# Editing a minibinder against Wickerhamomyces glutathione S-transferase

The target is glutathione S-transferase from Wickerhamomyces: MSSTNLDLADPEHPKDLKAPYLKLYSLETPNGQKATLYLKLLGIDYTLRRLDIRTNIQKEPWFIAINPNGRIPTLSDVDAQGKQTILFETGAILLYLGEKYDKERKYYYSLNDEHYWDQIKWLTFQIASHAPYQGQANHFQHYAPEKIEYGIKRYKAETERVFGVYELRLKENNGWLVGDHLNIADIAAFPWVKIYAYNDIDIDQFPHLKAWIEKIKNIDGVQAGLDVK

The starting minibinder is: SLLFLSPEESTEALKEVMRRIMRYLFVQKYGGNGDDDDDDDSDADQTEEEFLEDLKLMLALAESGNPENAKLFAKFLKKVRAVFG

This is the structural model for those sequences.
Amino acid sequence: MSSTNLDLADPEHPKDLKAPYLKLYSLETPNGQKATLYLKLLGIDYTLRRLDIRTNIQKEPWFIAINPNGRIPTLSDVDAQGKQTILFETGAILLYLGEKYDKERKYYYSLNDEHYWDQIKWLTFQIASHAPYQGQANHFQHYAPEKIEYGIKRYKAETERVFGVYELRLKENNGWLVGDHLNIADIAAFPWVKIYAYNDIDIDQFPHLKAWIEKIKNIDGVQAGLDVK
Amino acid sequence: SLLFLSPEESTEALKEVMRRIMRYLFVQKYGGNGDDDDDDDSDADQTEEEFLEDLKLMLALAESGNPENAKLFAKFLKKVRAVFG
């Protein structure tokens, strides 16, 4: 047995799904929406394996074998020779899809592009400085088993500060995080920024960010990438 | 019972039920926190039956004649549109 396709551990793996294929383990969480949004904008066929994280299915041994961190989204790419590439972390997924599948570079800057390092910078900002802290804001505001006012205030304030960083960038960079069009840094930030009201954040404080939300909402394919049921 | 709440107690009850309703709607739409690293230590999810009871309570408190509650309810509806629109 030279290699094992880890997707075969999924008890619901489609029996007739043949290489080559893309398989995404996900749900419409803001993190999952980054992947489905980009796949939809690219027009790429893929198999969606919905994992309802409310049931803790992502912690089952079969999924831990695919992604030891036990989280979604997780991407499986199986090529025509049966070689499998597994990616997790939304930044890695977006970079992978961009490099391999955004052939026309519509939303992705290659290493030799003058915008490449701005792309890496703003993508990394989103995954390291924005989403984890807005996630903590969500937790303390809505999911914590007790009300901890300090935690609520701390992480809401940090989320507002991060929105201010985006606001300044969008003002100075003609309405995009990188270059002059929608790109994977915007795709990473948008699903998280658009839920600002869940954190009781007044978006009118951030007029360029507010305009950016509305602009992206109106791009063909965006709504279908956010809601994949 | 609602009949014996002071205006301030009524307002605090409304805020709490609105928080629970918002959480339920968000979890149904987005499947959880949005960054699922927090789901292991979260409260248990509400049932649909609990949600329906919370809706009834919210409407009763909002329609109670307390003007602060009416203001909070209007803000809540705007928040729901912003989160889910």

Every structure and outcome here is a computed prediction, not an experimental measurement.

1. The first mutant puts D35P, D38E and K79M into the starting design, which serves as the current lead. Both loop aspartates graze target R71, while K79, in helix 3, rests on target A197 and forms a salt bridge with D200. The binder bearing these edits is predicted to stick far worse than the lead. It has no reliable pose, so the responsible edit is unclear.

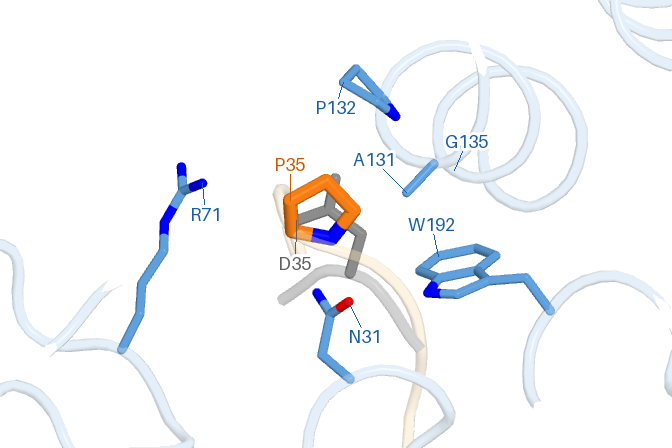
D35P near target R71, G135 and W192, with the old side chain gray, the new one orange and target residues blue. Dashes in these pictures mark polar contacts in a single prediction; the text follows the consensus of the predictions, so the two can differ.

2. Next come K29E and G31I. K29, in helix 1, lightly touches target E28 and D227, and the loop residue G31 brushes target L27, I53 and R54. Relative to the current lead, this mutant is predicted to bind worse. Its placement is uncertain, but glutamate may be repelled by the two acidic neighbors, or isoleucine may crowd a turn that suits glycine.

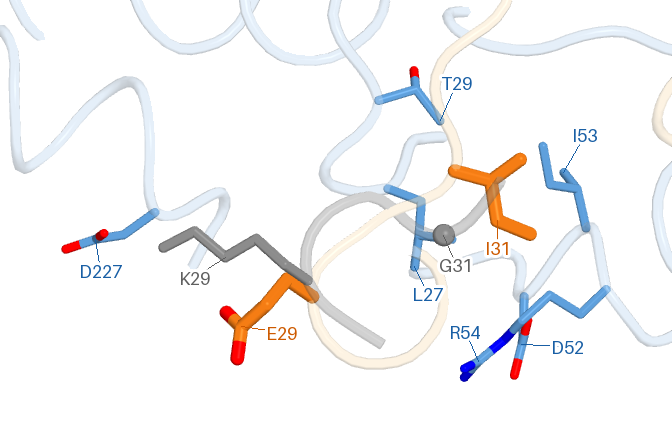
K29E and G31I near target L27, I53, R54 and D227.

3. This mutant combines F26L, D39I and S42A. F26 lies against target I195 and Y198 from helix 1. In the loop, D39 skims target K59 and S42 leans on Y143. Against the current lead, the edits are predicted to leave a far poorer binder, with no dependable pose. Leucine may cover the hydrophobic patch less fully than a phenyl ring, though the loop edits could also matter.

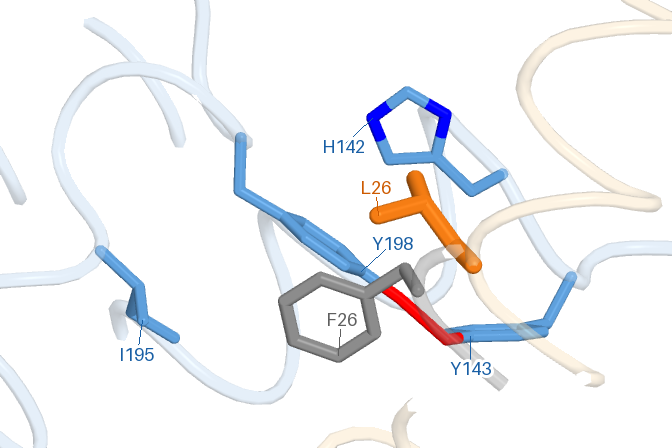
F26L with target H142, Y143, I195 and Y198.

4. F26H and V83P change two residues that share target Y198. F26 also contacts target I195, and V83, in helix 3, contacts A197. Given these edits, the model would expect greatly diminished binding. No convincing complex emerges. Histidine brings polarity to a greasy contact and proline tends to disrupt helices, so either could be responsible.

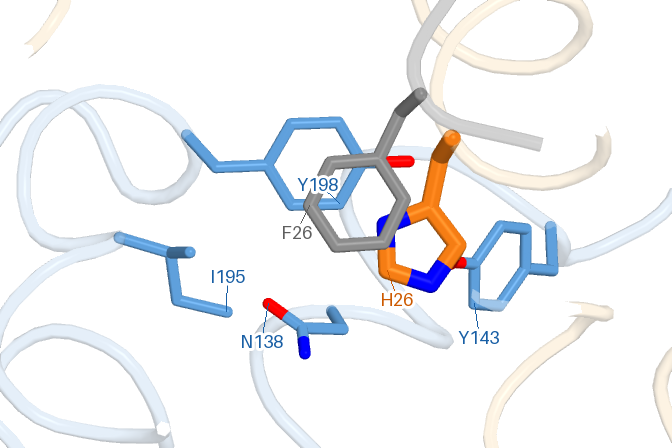
F26H among target N138, Y143, I195 and Y198.

5. D36L and D38T remove two charges from the loop. D36 hydrogen-bonds to target R71 through its backbone, and D38 sits at the edge of R71, Q136 and H139. This variant, set against the current lead, is predicted to be a roughly equivalent binder, and is not kept. L36 makes only glancing contacts and T38 no lasting ones, suggesting that neither aspartate is essential here.

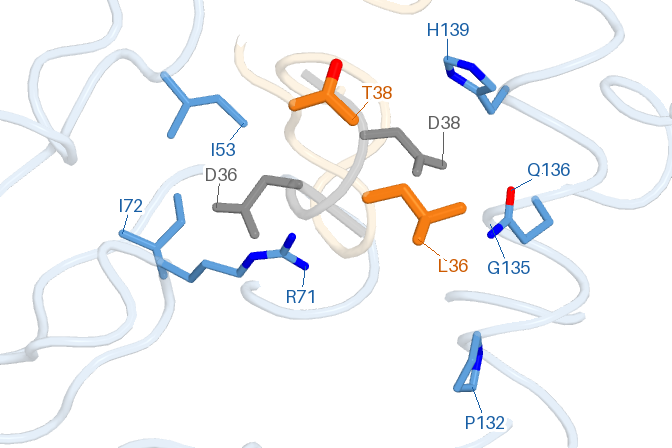
D36L and D38T near target R71, P132, Q136 and H139.

6. Here the edits are R23A, F26S and D43E. R23, in helix 1, hydrogen-bonds to the backbone of target H142 and lies against Y143. F26 covers target I195 and Y198, while the loop's D43 pairs backbones with Y143 and touches P145. The binder bearing all three is expected to stick far worse than the current lead, and cannot be placed reliably. Trimming two large neighboring side chains plausibly strips helix 1 of much of its grip.

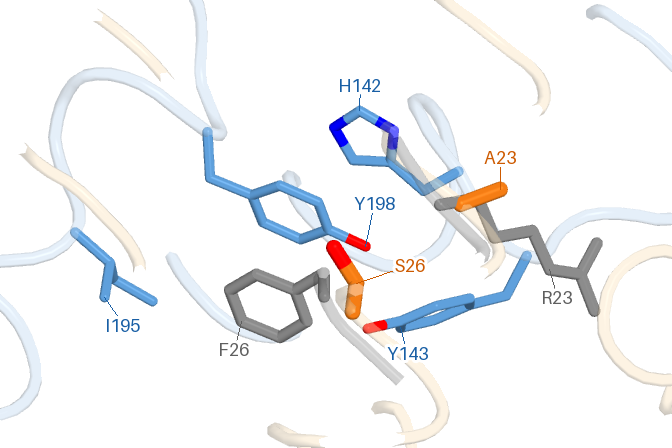
R23A and F26S facing target H142, Y143, I195 and Y198.

7. F26L returns, now with D38S. The old ring sits on target I195 and Y198, whereas D38 only fringes R71, Q136 and H139. Relative to the current lead, this mutant is computed to bind far worse, with no trustworthy pose. Position 38 accepted threonine in mutant 5, so suspicion falls on losing the phenylalanine, although F26L is never tested alone.

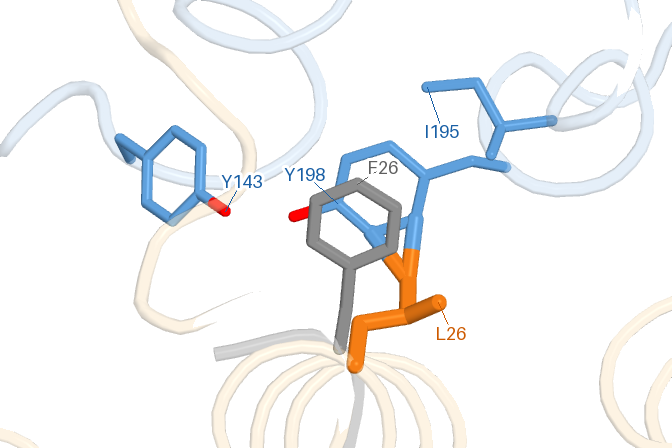
F26L beside target Y143, I195 and Y198.

8. K79A and G85L alter the binder's C-terminal end. K79 contacts target A197 and pairs with D200, and G85 just reaches K217. Against the current lead, these edits are predicted to leave a better binder, and both are carried forward. A79 and L85 make only faint contacts, but binder K75 takes over the salt bridge to target D200, and binder K29 gains one to D227. Binder Y30 and D43 lose their backbone bonds to the target. A small residue at 79 may let helix 3 settle differently, but the two edits cannot be separated.

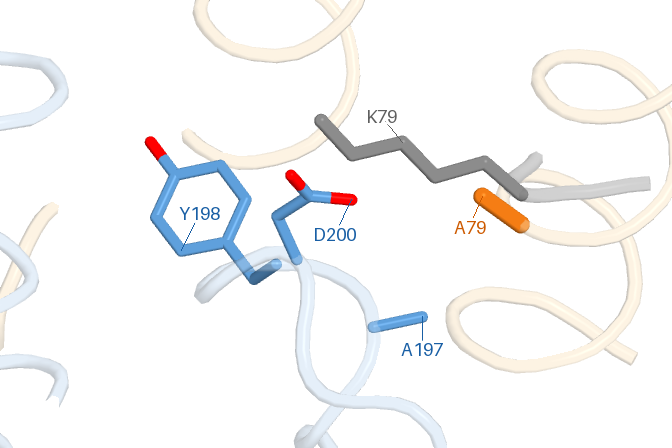
K79A next to target A197, Y198 and D200.

9. This mutant adds S42Q, D43E and A82V. In the new lead, S42 and D43 have no stable target contact, and A82, in helix 3, rests on target Y196. Given these edits, the model would expect essentially unaltered binding, so the lead stays. Q42 lies on target Y143, E43 restores the backbone bond to it, and V82 reaches A197 as well as Y196. Binder R19 and D35 gain polar contacts too, but binder Y30 loses its packing on target I195, which may offset the gains.

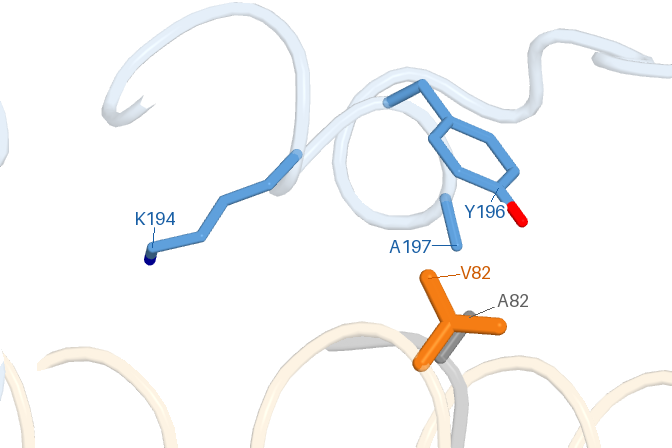
A82V with target K194, Y196 and A197.

10. Now S42Q and D43E are tried by themselves, replacing two loop residues that hold nothing steadily. The variant, set against the current lead, is computed to be about as strong a binder, and is set aside. Both new residues again engage target Y143. Contacts from a flexible loop may only repay the cost of ordering it. Comparison with mutant 9 also suggests that A82V adds little there.

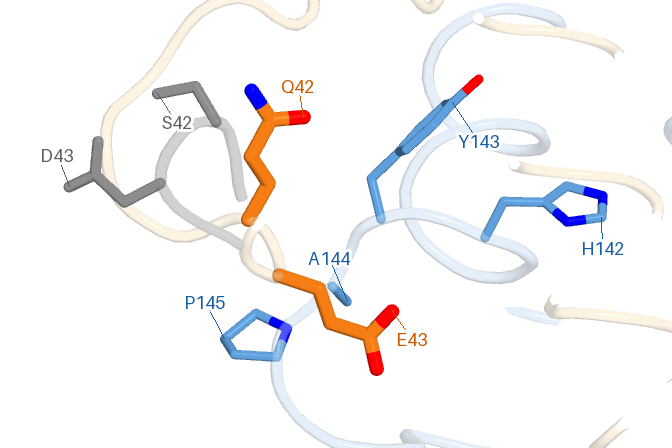
S42Q and D43E near target H142, Y143, A144 and P145, with the old binder laid onto the new pose.

11. S42Q is joined by P7L and L25K, both in helix 1. None of the three old residues keeps a contact with the target. The binder bearing these edits is predicted to stick about as well as the current lead, which remains in place. L7 and K25 stay off the interface and Q42 merely brushes target P145, which probably explains the lack of effect.

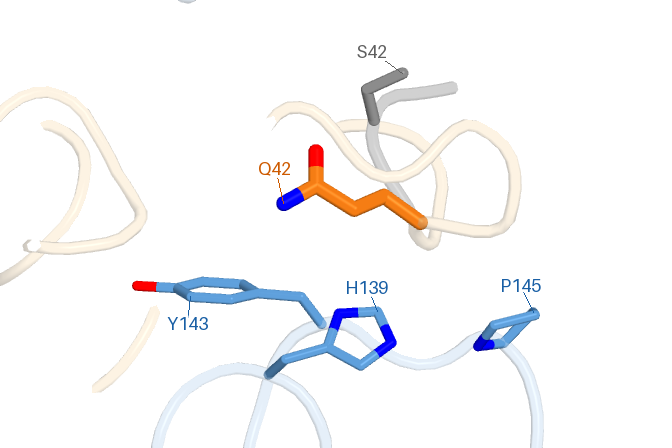
S42Q near target H139, Y143 and P145, with the old binder laid onto the new pose.

12. The next set is G32P, E63N and A82V. G32, in the loop, grazes target Y143, E63 in helix 2 has no regular partner on the target, and A82 touches Y196. Relative to the current lead, this mutant is expected to bind about the same, and it is dropped. P32 nestles against target I53 and R54, V82 again adds A197, and binder Q28 gains a backbone bond to R54. These contacts do not explain the unchanged prediction.

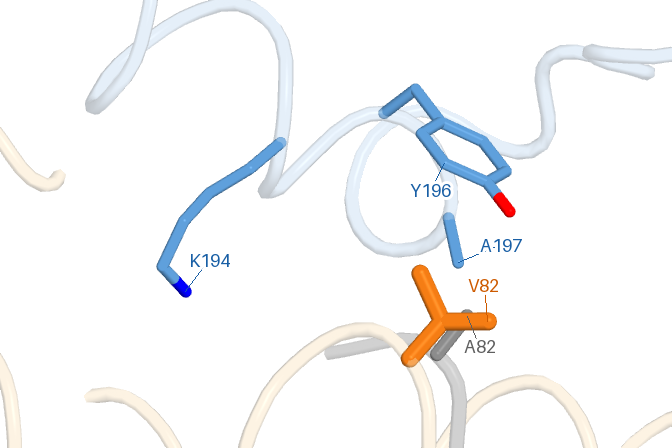
A82V beside target K194, Y196 and A197.

13. G31D, D41E and K75E all place acidic side chains. G31 lies just within reach of target L27, I53 and R54, the loop's D41 has no steady contact, and K75, in helix 3, pairs with target D200. Against the current lead, the edits are predicted to leave a poorer binder. D31 touches target L27 and bridges to R50, but sits near the negative E28. E41 finds target P145, E75 loses the salt bridge, and binder Y30 slips off target I195. Poor charge matching is a plausible cause, as is the loss of glycine at 31, shared with mutant 2.

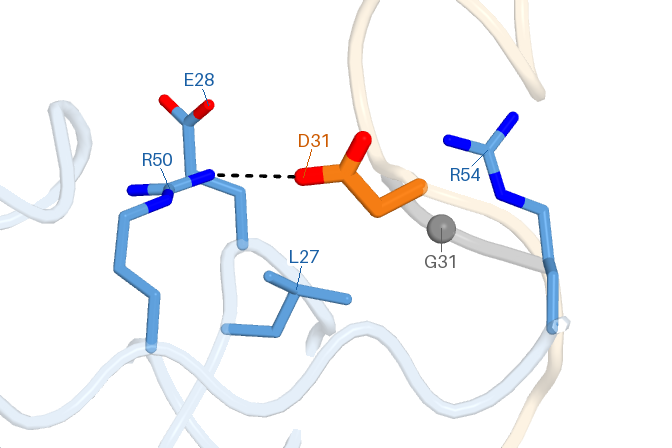
G31D among target L27, E28, R50 and R54.

14. M22Q and R23K change adjacent residues in helix 1. M22 presses on target Y198, while R23 lies against H142 and Y143 and hydrogen-bonds to the H142 backbone. Given this pair, the model would expect sharply diminished binding, and it finds no credible pose. Glutamine is more polar than methionine, and lysine keeps the charge but lacks arginine's flat, hydrogen-bonding head. Either difference could matter against these aromatic residues.

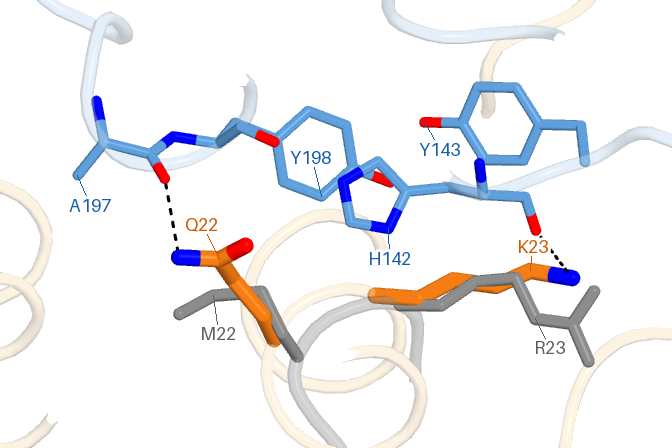
M22Q and R23K facing target H142, Y143, A197 and Y198.

15. D36E, A79V and L85F each enlarge a side chain with only a light contact: D36 with target R71 and G135, A79 with A197, and L85 with K217. This variant, set against the current lead, is predicted to be a weaker binder. E36 still only grazes target R71, and F85 has no stable contact. V79 packs against target A197, but binder A82 comes off Y196. Extra bulk at 79 may shift helix 3, though the other edits could contribute.

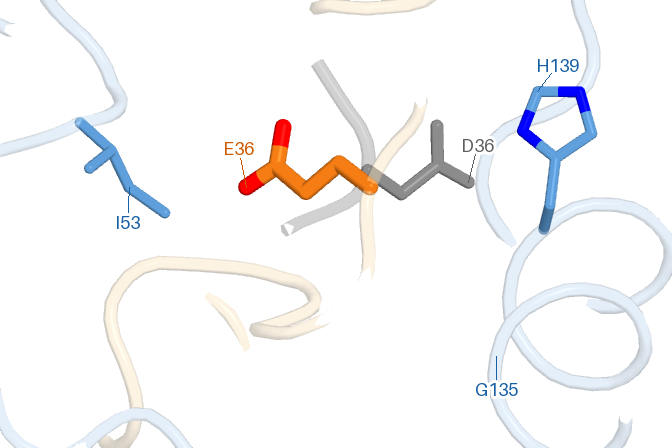
D36E near target I53, G135 and H139.

16. S42Q and D43E are now combined with V83L. The two loop residues have no firm contacts in the lead, and V83 sits on target A197 and Y198. The binder bearing these edits is predicted to stick far better than the current lead, and all three are carried forward. Q42 and E43 engage target Y143, while L83 extends to I195. Binder R19 bonds to the backbone of target H142 and binder Y30 gains contacts with target T29 and Q33, although binder K29 loses its salt bridge. The loop pair was neutral in mutant 10, so V83L makes the difference in this setting, probably by filling the hydrophobic patch more completely.

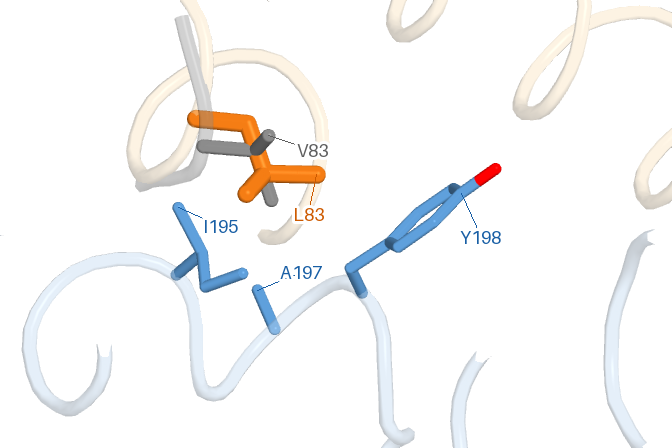
V83L against target I195, A197 and Y198.

17. R19S, M22F and F26S run along one face of helix 1. R19 hydrogen-bonds to the backbone of target H142, M22 contacts Y198, and F26 spans I195 and Y198. Relative to the current lead, this mutant is predicted to bind far worse. Its pose is unresolved, but a ring at 22 apparently cannot make up for shortening the other two. Like every mutant that replaces F26, it suggests that this position is hard to change.

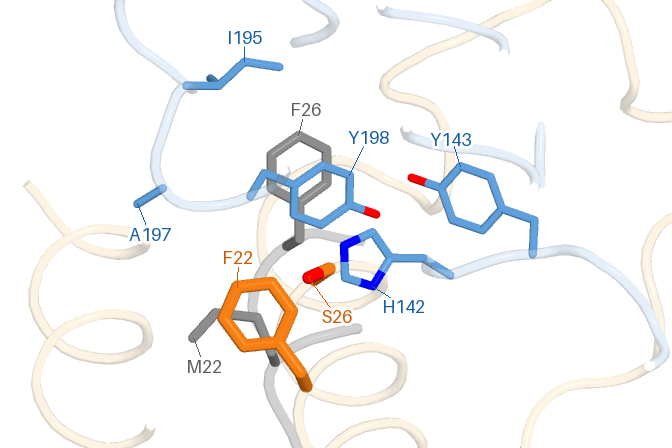
M22F and F26S with target H142, Y143, I195 and Y198.

18. D39P and A44P put prolines in the loop, alongside A82V. D39 hydrogen-bonds to target Q58, A44 has no consistent contact, and A82 rests on Y196. Against the current lead, these edits are predicted to leave a better binder, and all are kept. P39 settles on target R54 and N56, P44 stays clear, and V82 covers Y196 and A197. Binder G34 gains a backbone bond to target N31 and binder D36 a salt bridge to R71. On the other side, binder Y30 loses its bond to target K194, binder D41 leaves P145, and binder R23 approaches the like-charged R54. Because A82V showed no benefit earlier, loop stiffening by the prolines is an appealing explanation, but no edit is isolated.

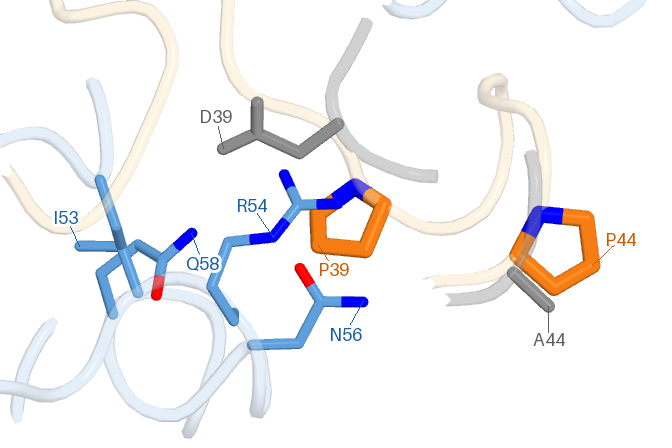
D39P and A44P with target I53, R54, N56 and Q58.

Mutant 18 is the best design overall, predicted to bind far better than the start. It carries D39P, S42Q, D43E, A44P, K79A, A82V, V83L and G85L.

Its sequence is: SLLFLSPEESTEALKEVMRRIMRYLFVQKYGGNGDDDDPDDQEPDQTEEEFLEDLKLMLALAESGNPENAKLFAKFLKAVRVLFL

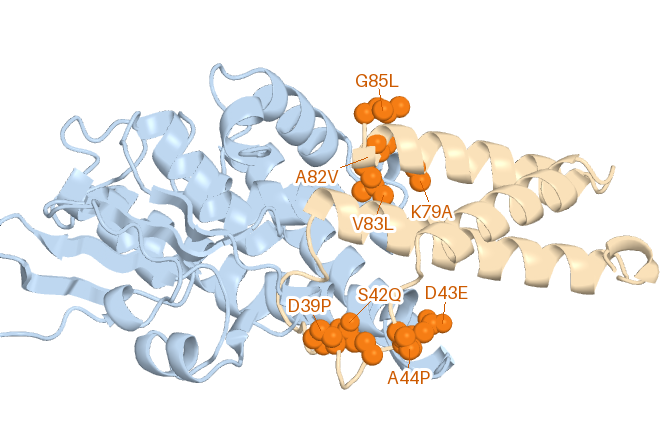
The final complex, with the target pale blue, the binder pale orange and side chains that differ from the start as orange spheres.

The predictions favor a binder that covers target I195, Y196, A197 and Y198 with nonpolar side chains: methionine at 22, phenylalanine at 26 and, most directly supported, leucine at 83, with Y30 and V82 alongside. They also favor keeping binder R19 and R23 on the backbone of target H142, with R23 and V27 against Y143. A small residue at 79 appears to suit helix 3, with lysine at 75 to meet target D200.

In the modelled loop, D35, D36, D37 and D45 complement target R71 and R54, and Q42 and E43 hold Y143. Prolines at 39 and 44 fit well, and several other loop positions tolerate change. Although the evidence comes from combined edits, the predictions argue against shrinking F26 or making it polar, replacing R23 or G31, putting proline at 83, and placing acidic side chains near target E28, D200 or D227.